Our target is ribonuclease H from Prasinovirus, with this sequence: MYEIYTDGSSLGNPGPSGWGVVSDSFKLSAGQPNSTNNRMEMTAILRALEESVKRDIQEVRIFTDSNYVKQGINSWIIKWKQNGWMTSAGAPVKNKDLWIAIDEMRKKLNVVEWRWVKAHNGDPRNEEADKLARESAKNISA

We start from a minibinder of 74 residues: LIKRYKVRFFPKPSEKKLKKYFPILRRILADVPDDDKNYITIYINDRDSGDQYYVLVEPYDDDFGDDDYLLEVN

Modelled complex:
């Protein structure tokens, strides 16, 4: 499996934000003003999937420490696809734009394996993705 | 030695599809450490049928529901 490490960071909710993606063959990162940690974690995943498609990588293992993404992938997205992306209160789900983009991009791969990791687990590649995200957020705030 | 997982598919596959996917899942899970207790989520895009599956993989326990399958990996 091709392994990709992702992380997101935000200096406020919302605030200066950044995301990072690390693999053996590529690294990606960017900052974004006025965003959130959850949106940056999702953006990192989306960019990881997009780069995999661009490189013709058919089977990927994506590492993230996001409990928000974990709950979305394991439970919420299945229900949301069935009910038209609506909350029980009848409003569009939060971050619908990114959820749809992730769902559409993963359809272009044969296999996506999600690995749910603890934050600050000591793995050098997880730590590097975290560093890229934090530095990108700080660069925006400067 | 044999690792055991509890596996659930969304949507639920036919028995023919289970026979197709279990070897794929065994290949993917073969390099997971024996002591890894994390949940694993696998998305499968079946090119032959166009079908798409989410597969939730958990460490084995005895609490099986109607939608749960046992997967054994060497």
């Amino acid at each position: 499996m091709y392994e990709i490490y992702t992380d997101g960071s935000s200096l406020g909710n919302p605030g200066p934000s950044g995301w990072g993606v690390v693999s053996d063959s590529f690294k990606l990162s960017a900052g974004q003003p006025n965003s959130t940690n959850n949106r940056m974690e999702m953006t990192a995943i989306l960019r990881a999937l997009e780069e995999s498609v661009k490189r013709d990588i058919q089977e990927v293992r994506i590492f993230t420490d996001s409990n928000y993404v974990k709950q979305g992938i394991n439970s919420w997205i299945i229900k949301w696809k069935q009910n038209g992306w609506m909350t029980s209160a009848g409003a569009p789900v939060k971050n619908k734009d990114l959820w749809i983009a992730i769902d559409e991009m993963r359809k272009k791969l044969n296999v996506v394996e999600w690995r749910w990791v603890k934050a600050h687990n000591g793995d050098p590649r997880n730590e590097e993705a975290d560093k890229l995200a934090r530095e990108s957020a700080k660069n925006i705030s400067a | 030695l044999i690792k055991r997982y509890k596996v659930r598919f969304f949507p639920k596959p036919s028995e023919k599809k289970l026979k197709k996917y279990f070897p794929i899942l065994r290949r993917i899970l073969a390099d997971v450490p024996d002591d890894d207790k994390n949940y694993i989520t696998i998305y499968i895009n079946d090119r032959d049928s166009g079908d798409q599956y989410y597969v939730l993989v958990e460490p084995y326990d005895d609490d099986f529901g109607d939608d749960d399958y046992l997967l054994e990996v060497n």

Every structure and binding outcome here is predicted by computer rather than measured.

Our first step makes two edits to the binder, I28T in its first helix and I42W in its second strand. Both isoleucines rest against the target's E113. As a variant of the template, meaning our best design so far, this pair is a weaker predicted binder. The model cannot place it reliably, so we have no new contacts to inspect, and we cannot tell which edit is responsible.

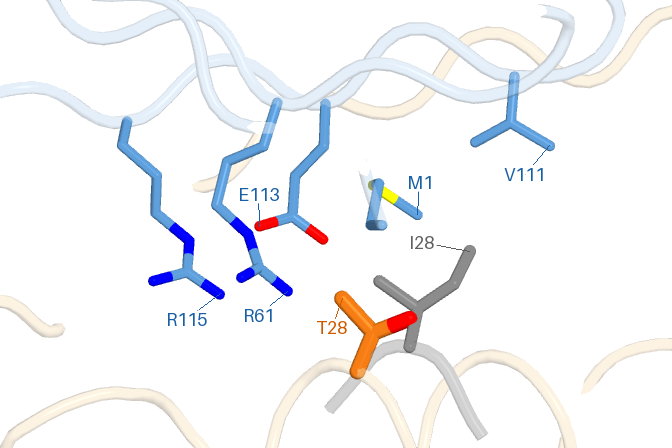
I28T near target M1, R61, V111, E113 and R115, with the old side chain gray, the new one orange and target residues blue. Here and below, any dashes link polar atoms that lie close in one sampled model; the text goes by what most predictions agree on, which may be fewer bonds.

Now take I42V alone, shortening the strand residue that lies against target E113. With this edit, the binder is expected to track the template closely. Valine still reaches E113, so isoleucine's extra carbon seems dispensable. A tie leaves the template as it is.

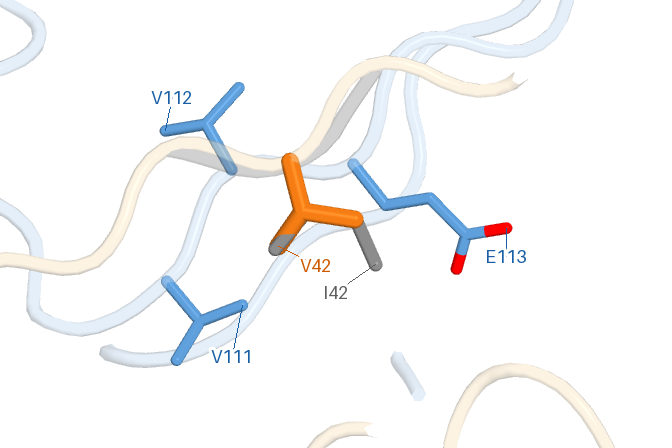
I42V beside target V111, V112 and E113.

At the same contact with target E113, we try I42F. This variant is compared with the template, and its predicted binding is judged worse. No dependable complex emerges. Since valine is tolerated, a reasonable inference is that this spot suits a compact, branched side chain and has little room for a ring.

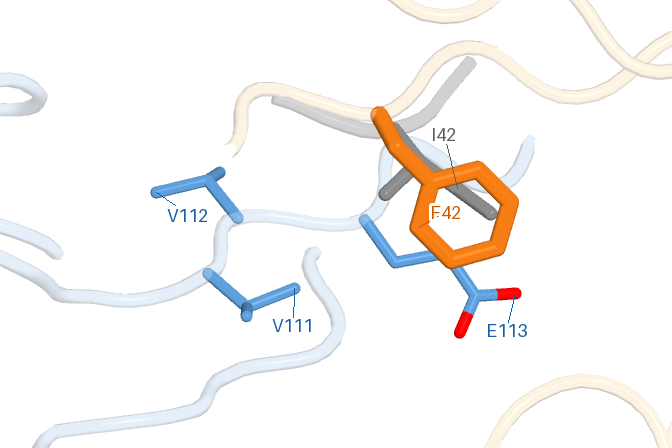
I42F beside target V111, V112 and E113.

Let's move to a binder loop for R47M. The arginine here forms a hydrogen bond with target N110. The edit compromises predicted affinity, and the binder's placement becomes uncertain. Methionine is long too, but lacks arginine's charge and hydrogen bond donors, which may be what this site needs.

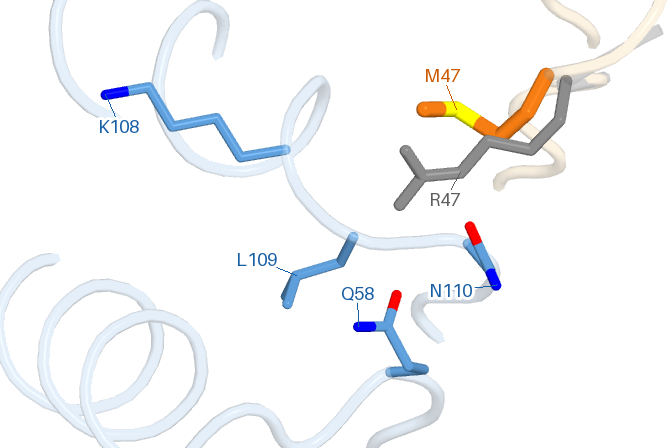
R47M with target Q58, K108, L109 and N110.

The next step pairs I28Y with T41Y. Binder I28 touches target E113. T41, in the second strand, sits against target I73 and W114, hydrogen bonds to N74 and W116, and pairs its backbone with that of W114. The double variant is modelled as a weaker binder than the template. It has no trustworthy bound arrangement. Tyrosine could be too large for threonine's closely surrounded site, but either edit might be at fault.

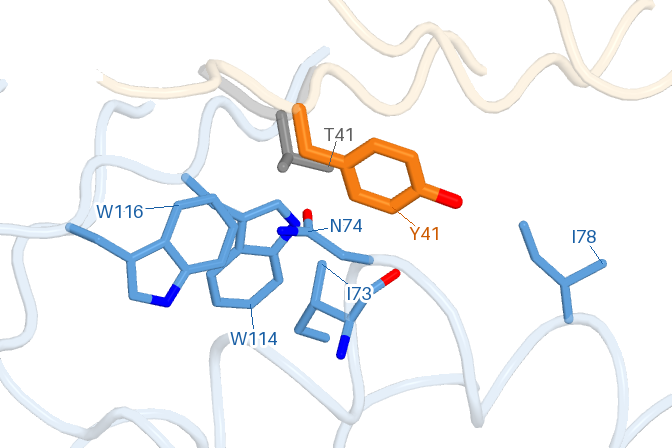
T41Y among target I73, N74, I78, W114 and W116.

Now consider Y39P, in the loop leading into the binder's second strand. The tyrosine only grazes target W114 and W116. As long as Y39P is included, the binder is predicted to outbind the template by a wide margin. Yet proline merely brushes target K70 and W116, so the contacts don't explain the gain. Perhaps its ring restrains the loop and holds the strand ready to pair. We carry Y39P forward.

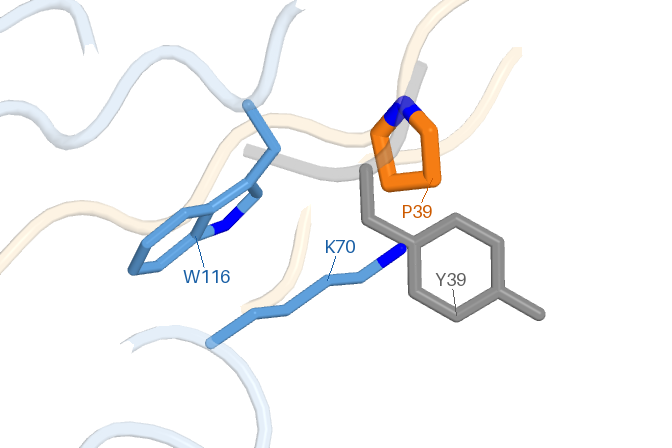
Y39P near target K70 and W116.

Further along that strand comes Y43Q. This tyrosine leans on target R106 and V112, and shares a backbone hydrogen bond with V112. Set against the new template, the variant's computed binding is judged worse. Glutamine keeps the backbone bond and the R106 contact, and it both touches and hydrogen bonds to target W114. Packing against V112 is gone, though, and in this setting the new contacts apparently don't make up for the ring.

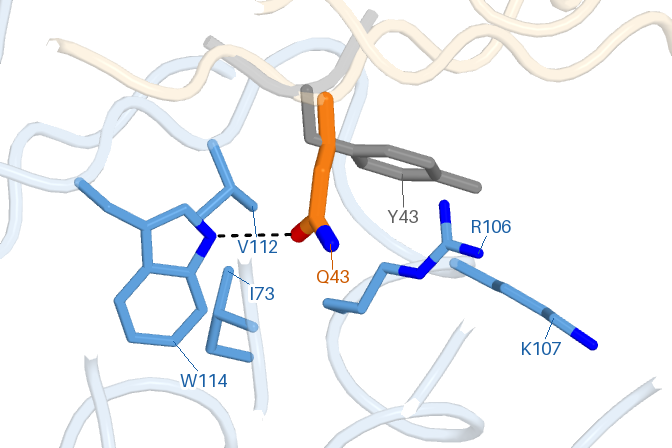
Y43Q with target I73, R106, K107, V112 and W114.

Suppose we combine Y43Q with Y54L, in the binder's third strand. In the template, Y43 contacts target R106 and V112, while Y54 lies against R106 and hydrogen bonds to it. Together, the edits greatly boost predicted affinity. Q43 now supplies a hydrogen bond to R106, and L54 settles against I73 and N74 on a target helix. Binder T41 and L56 also gain packing against N74.

Notice that Y43Q alone loses ground, so Y54L makes the difference when glutamine is present, possibly because the smaller leucine lets the sheet approach the helix. We haven't seen what leucine does alone. Both edits enter the template.

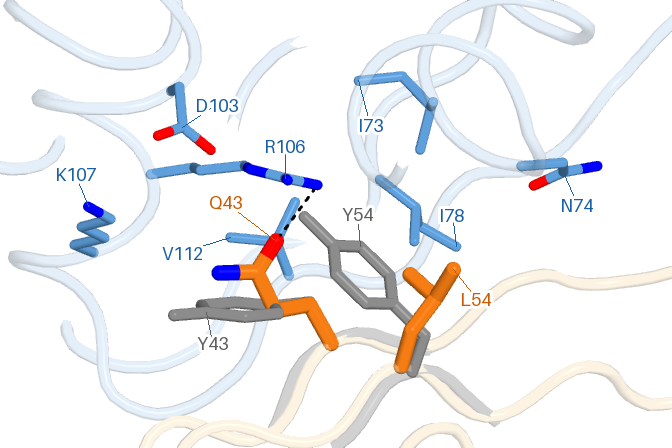
Y43Q and Y54L with target I73, N74, I78, D103, R106, K107 and V112.

Back on the binder's helix, we try I28Q. The isoleucine touches target E113, and its backbone hydrogen bonds to target R61. As a variant of the template, I28Q is a weaker binder in the prediction. Glutamine keeps the backbone bond, reaches target M1 and V111, and hydrogen bonds to E59, but it gives up E113. That loss may outweigh the additions; a longer list of contacts need not mean a better design.

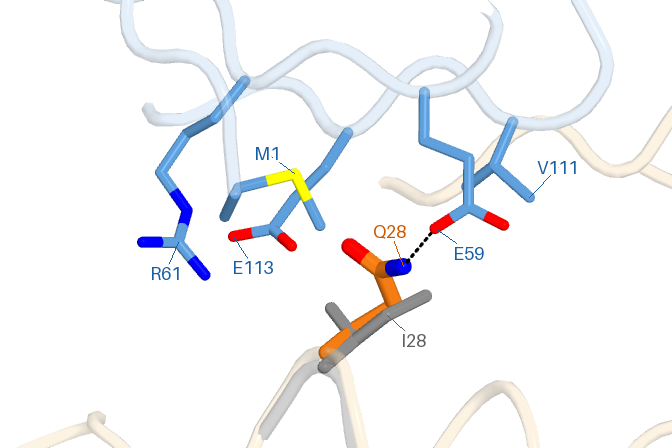
I28Q among target M1, E59, R61, V111 and E113.

Next we change two strand neighbours with I40M and T41F. Binder I40 lies across target E113 and R115, while T41 nestles against N74, W114 and W116, with hydrogen bonds to N74, W116 and the W114 backbone. With these edits included, the binder is expected to underperform the template badly. The model finds no convincing way to dock it. Phenylalanine adds bulk and removes a hydroxyl, a plausible cause, though we can't separate it from the methionine.

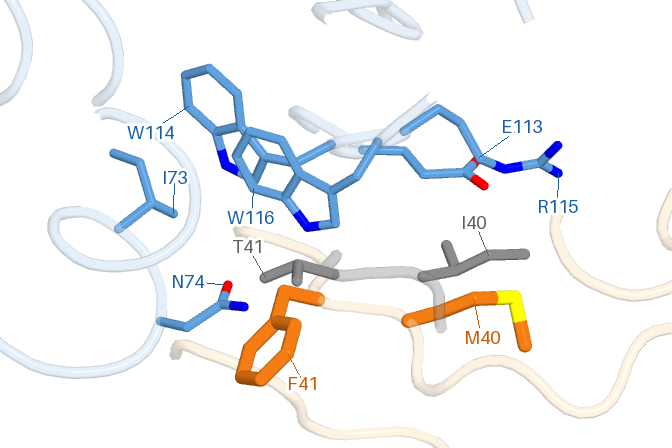
T41F and I40M with target I73, N74, E113, W114, R115 and W116.

Another step pairs R47V in the loop with Q52K in the third strand. In this template, R47 hydrogen bonds to target Q58, N110 and the backbone of K108, and Q52 rests on target K107. Weighed against the template, the variant's predicted binding is judged far worse. Valine hardly reaches N110, and the arginine's hydrogen bonds disappear. Lysine keeps the K107 contact but brings a positive charge toward a positive patch. Either could contribute, though R47M already suggests that losing the arginine is costly.

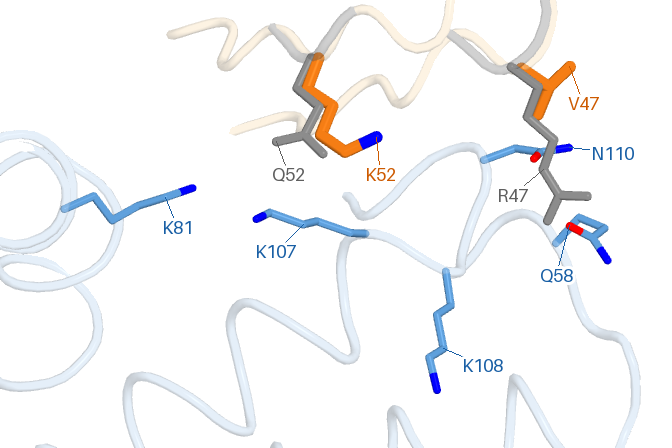
R47V and Q52K with target Q58, K81, K107, K108 and N110.

What about T41I by itself? This replaces the threonine that hydrogen bonds to target N74 and W116 with another branched residue. The edit severely compromises computed affinity. Isoleucine fits against target I73, N74, W114 and W116 and preserves the backbone pairing, but both of those hydrogen bonds are lost, as is binder L56's contact with N74. The likely lesson is that nonpolar packing cannot stand in for this hydroxyl.

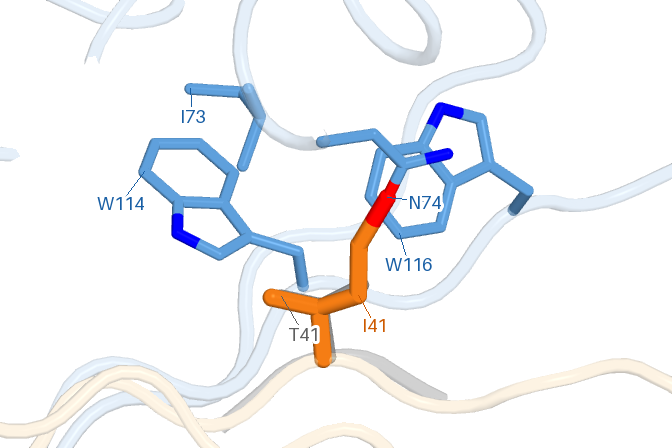
T41I among target I73, N74, W114 and W116.

We return to the helix with I28H, again replacing the isoleucine that rests on target E113. This variant is a stronger predicted binder than the template. Like glutamine, histidine touches target M1 and V111, hydrogen bonds to E59 and keeps the backbone bond to R61. But it also stays against E113 and hydrogen bonds to it. Its ring seems to suit this mixed surface, offering a flat face for packing and nitrogens for both glutamates. I28H joins the template.

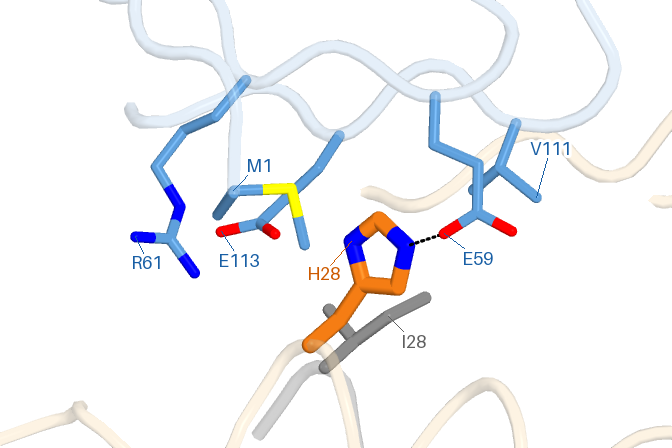
I28H among target M1, E59, R61, V111 and E113.

Now H28D replaces that histidine between target E59 and E113. As long as the aspartate is there, the binder is predicted to fall far short of the template. We get no reliable picture of the complex, but a negative charge between two glutamates would probably be repelled.

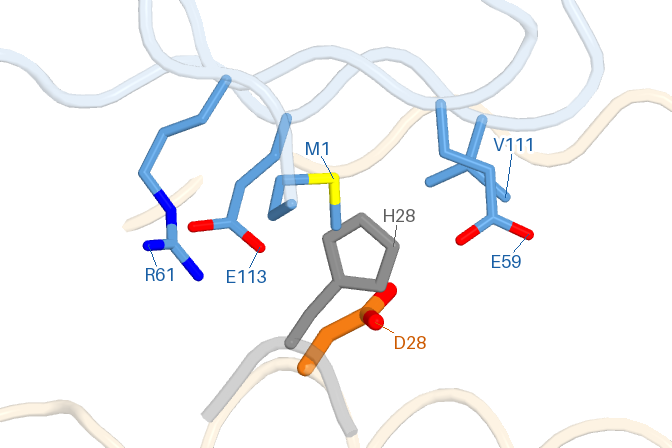
H28D among target M1, E59, R61, V111 and E113.

On the second strand, I40E puts a charge where isoleucine spans target E113 and R115. We compare it with the template, and its modelled binding comes out far worse. The glutamate does form a salt bridge with R115, but it also sits close to the negative E113. Binder Q43 loses its contacts with target W114 as well. Repulsion and lost packing probably cost more than the salt bridge returns.

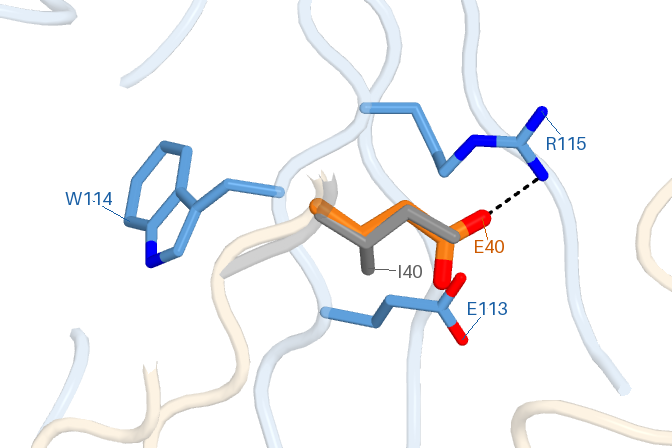
I40E beside target E113, W114 and R115.

Staying with the isoleucine over target E113 and R115, we try I40W. This edit sharply reduces predicted affinity. Tryptophan touches the same two residues, so its own contacts don't explain the drop. Further along, binder Q43 loses its hold on target W114, and binder N45 loses a hydrogen bond to target R106, suggesting that the large ring disturbs how the strand sits.

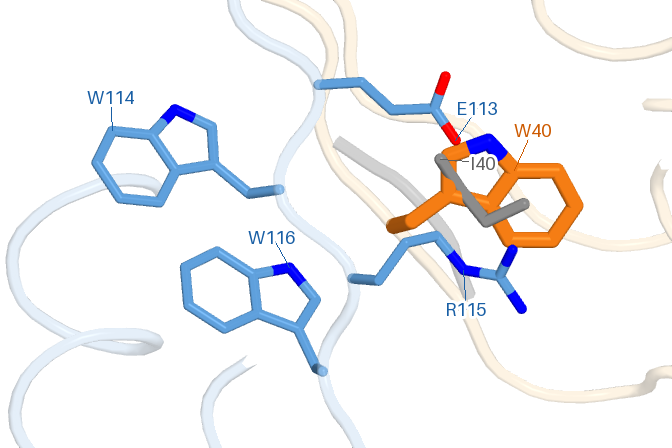
I40W beside target E113, W114, R115 and W116.

In the loop before that strand, N38T changes an asparagine that only skims target W116. As a variant of the template, it is predicted to be about equally effective. Threonine makes the same glancing contact, so this side chain probably contributes little. We keep N38.

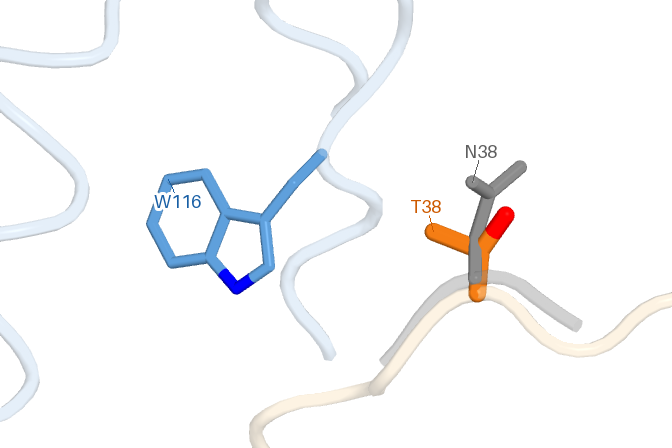
N38T near target W116.

We also revisit I42V on the present template, where isoleucine still lies against target E113. With valine included, the binder is expected to stay level with the template. The E113 contact persists, as it did earlier, so the tolerance seems to survive the surrounding changes. We keep I42.

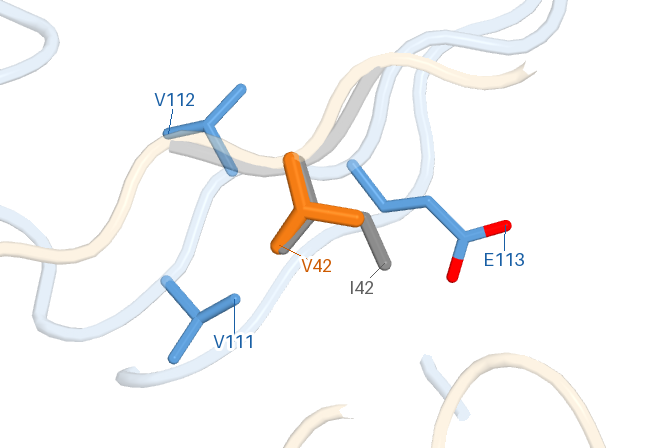
I42V beside target V111, V112 and E113.

Our best design overall therefore carries I28H, Y39P, Y43Q and Y54L. It is predicted to bind far better than the start, with a confidently modelled interface, and its sequence is: LIKRYKVRFFPKPSEKKLKKYFPILRRHLADVPDDDKNPITIQINDRDSGDQYLVLVEPYDDDFGDDDYLLEVN

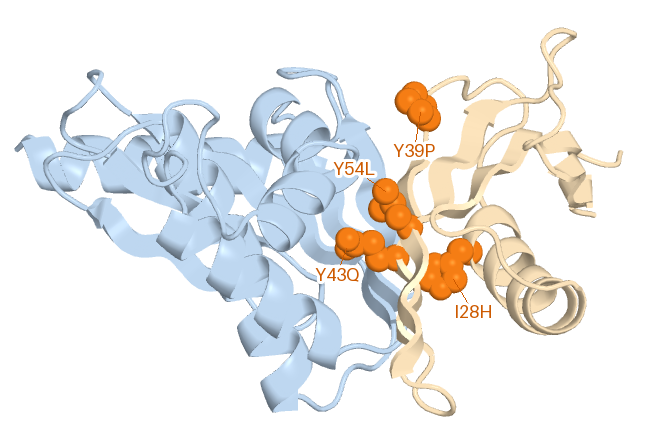
The whole final complex, with the target pale blue, the binder pale orange and side chains that differ from the start as orange spheres.

So what does this target want? The predictions favor a binder strand that pairs with the target's backbone at N110, V112 and W114, through binder positions 45, 43 and 41. Along that strand, they favor threonine at 41 to hydrogen bond with target N74 and W116, flanked by compact nonpolar residues: isoleucine at 40, and isoleucine or valine at 42. Proline at 39 helps, perhaps by shaping the approach to the strand.

Around this core, they favor binder histidine at 28, engaging both target E59 and E113, and arginine at 47, bonding to the target loop around N110. Leucine at 54 against the target helix is favored together with glutamine at 43. Binder R27 and D31 add salt bridges to target E59 and R61, although no step tests them.

The predictions argue against large rings at binder positions 40 and 42, acidic residues at 28 or 40 beside target E113, and glutamine at 43 while 54 remains tyrosine. They also argue against trading the hydrogen bonds of binder T41 or R47 for nonpolar side chains.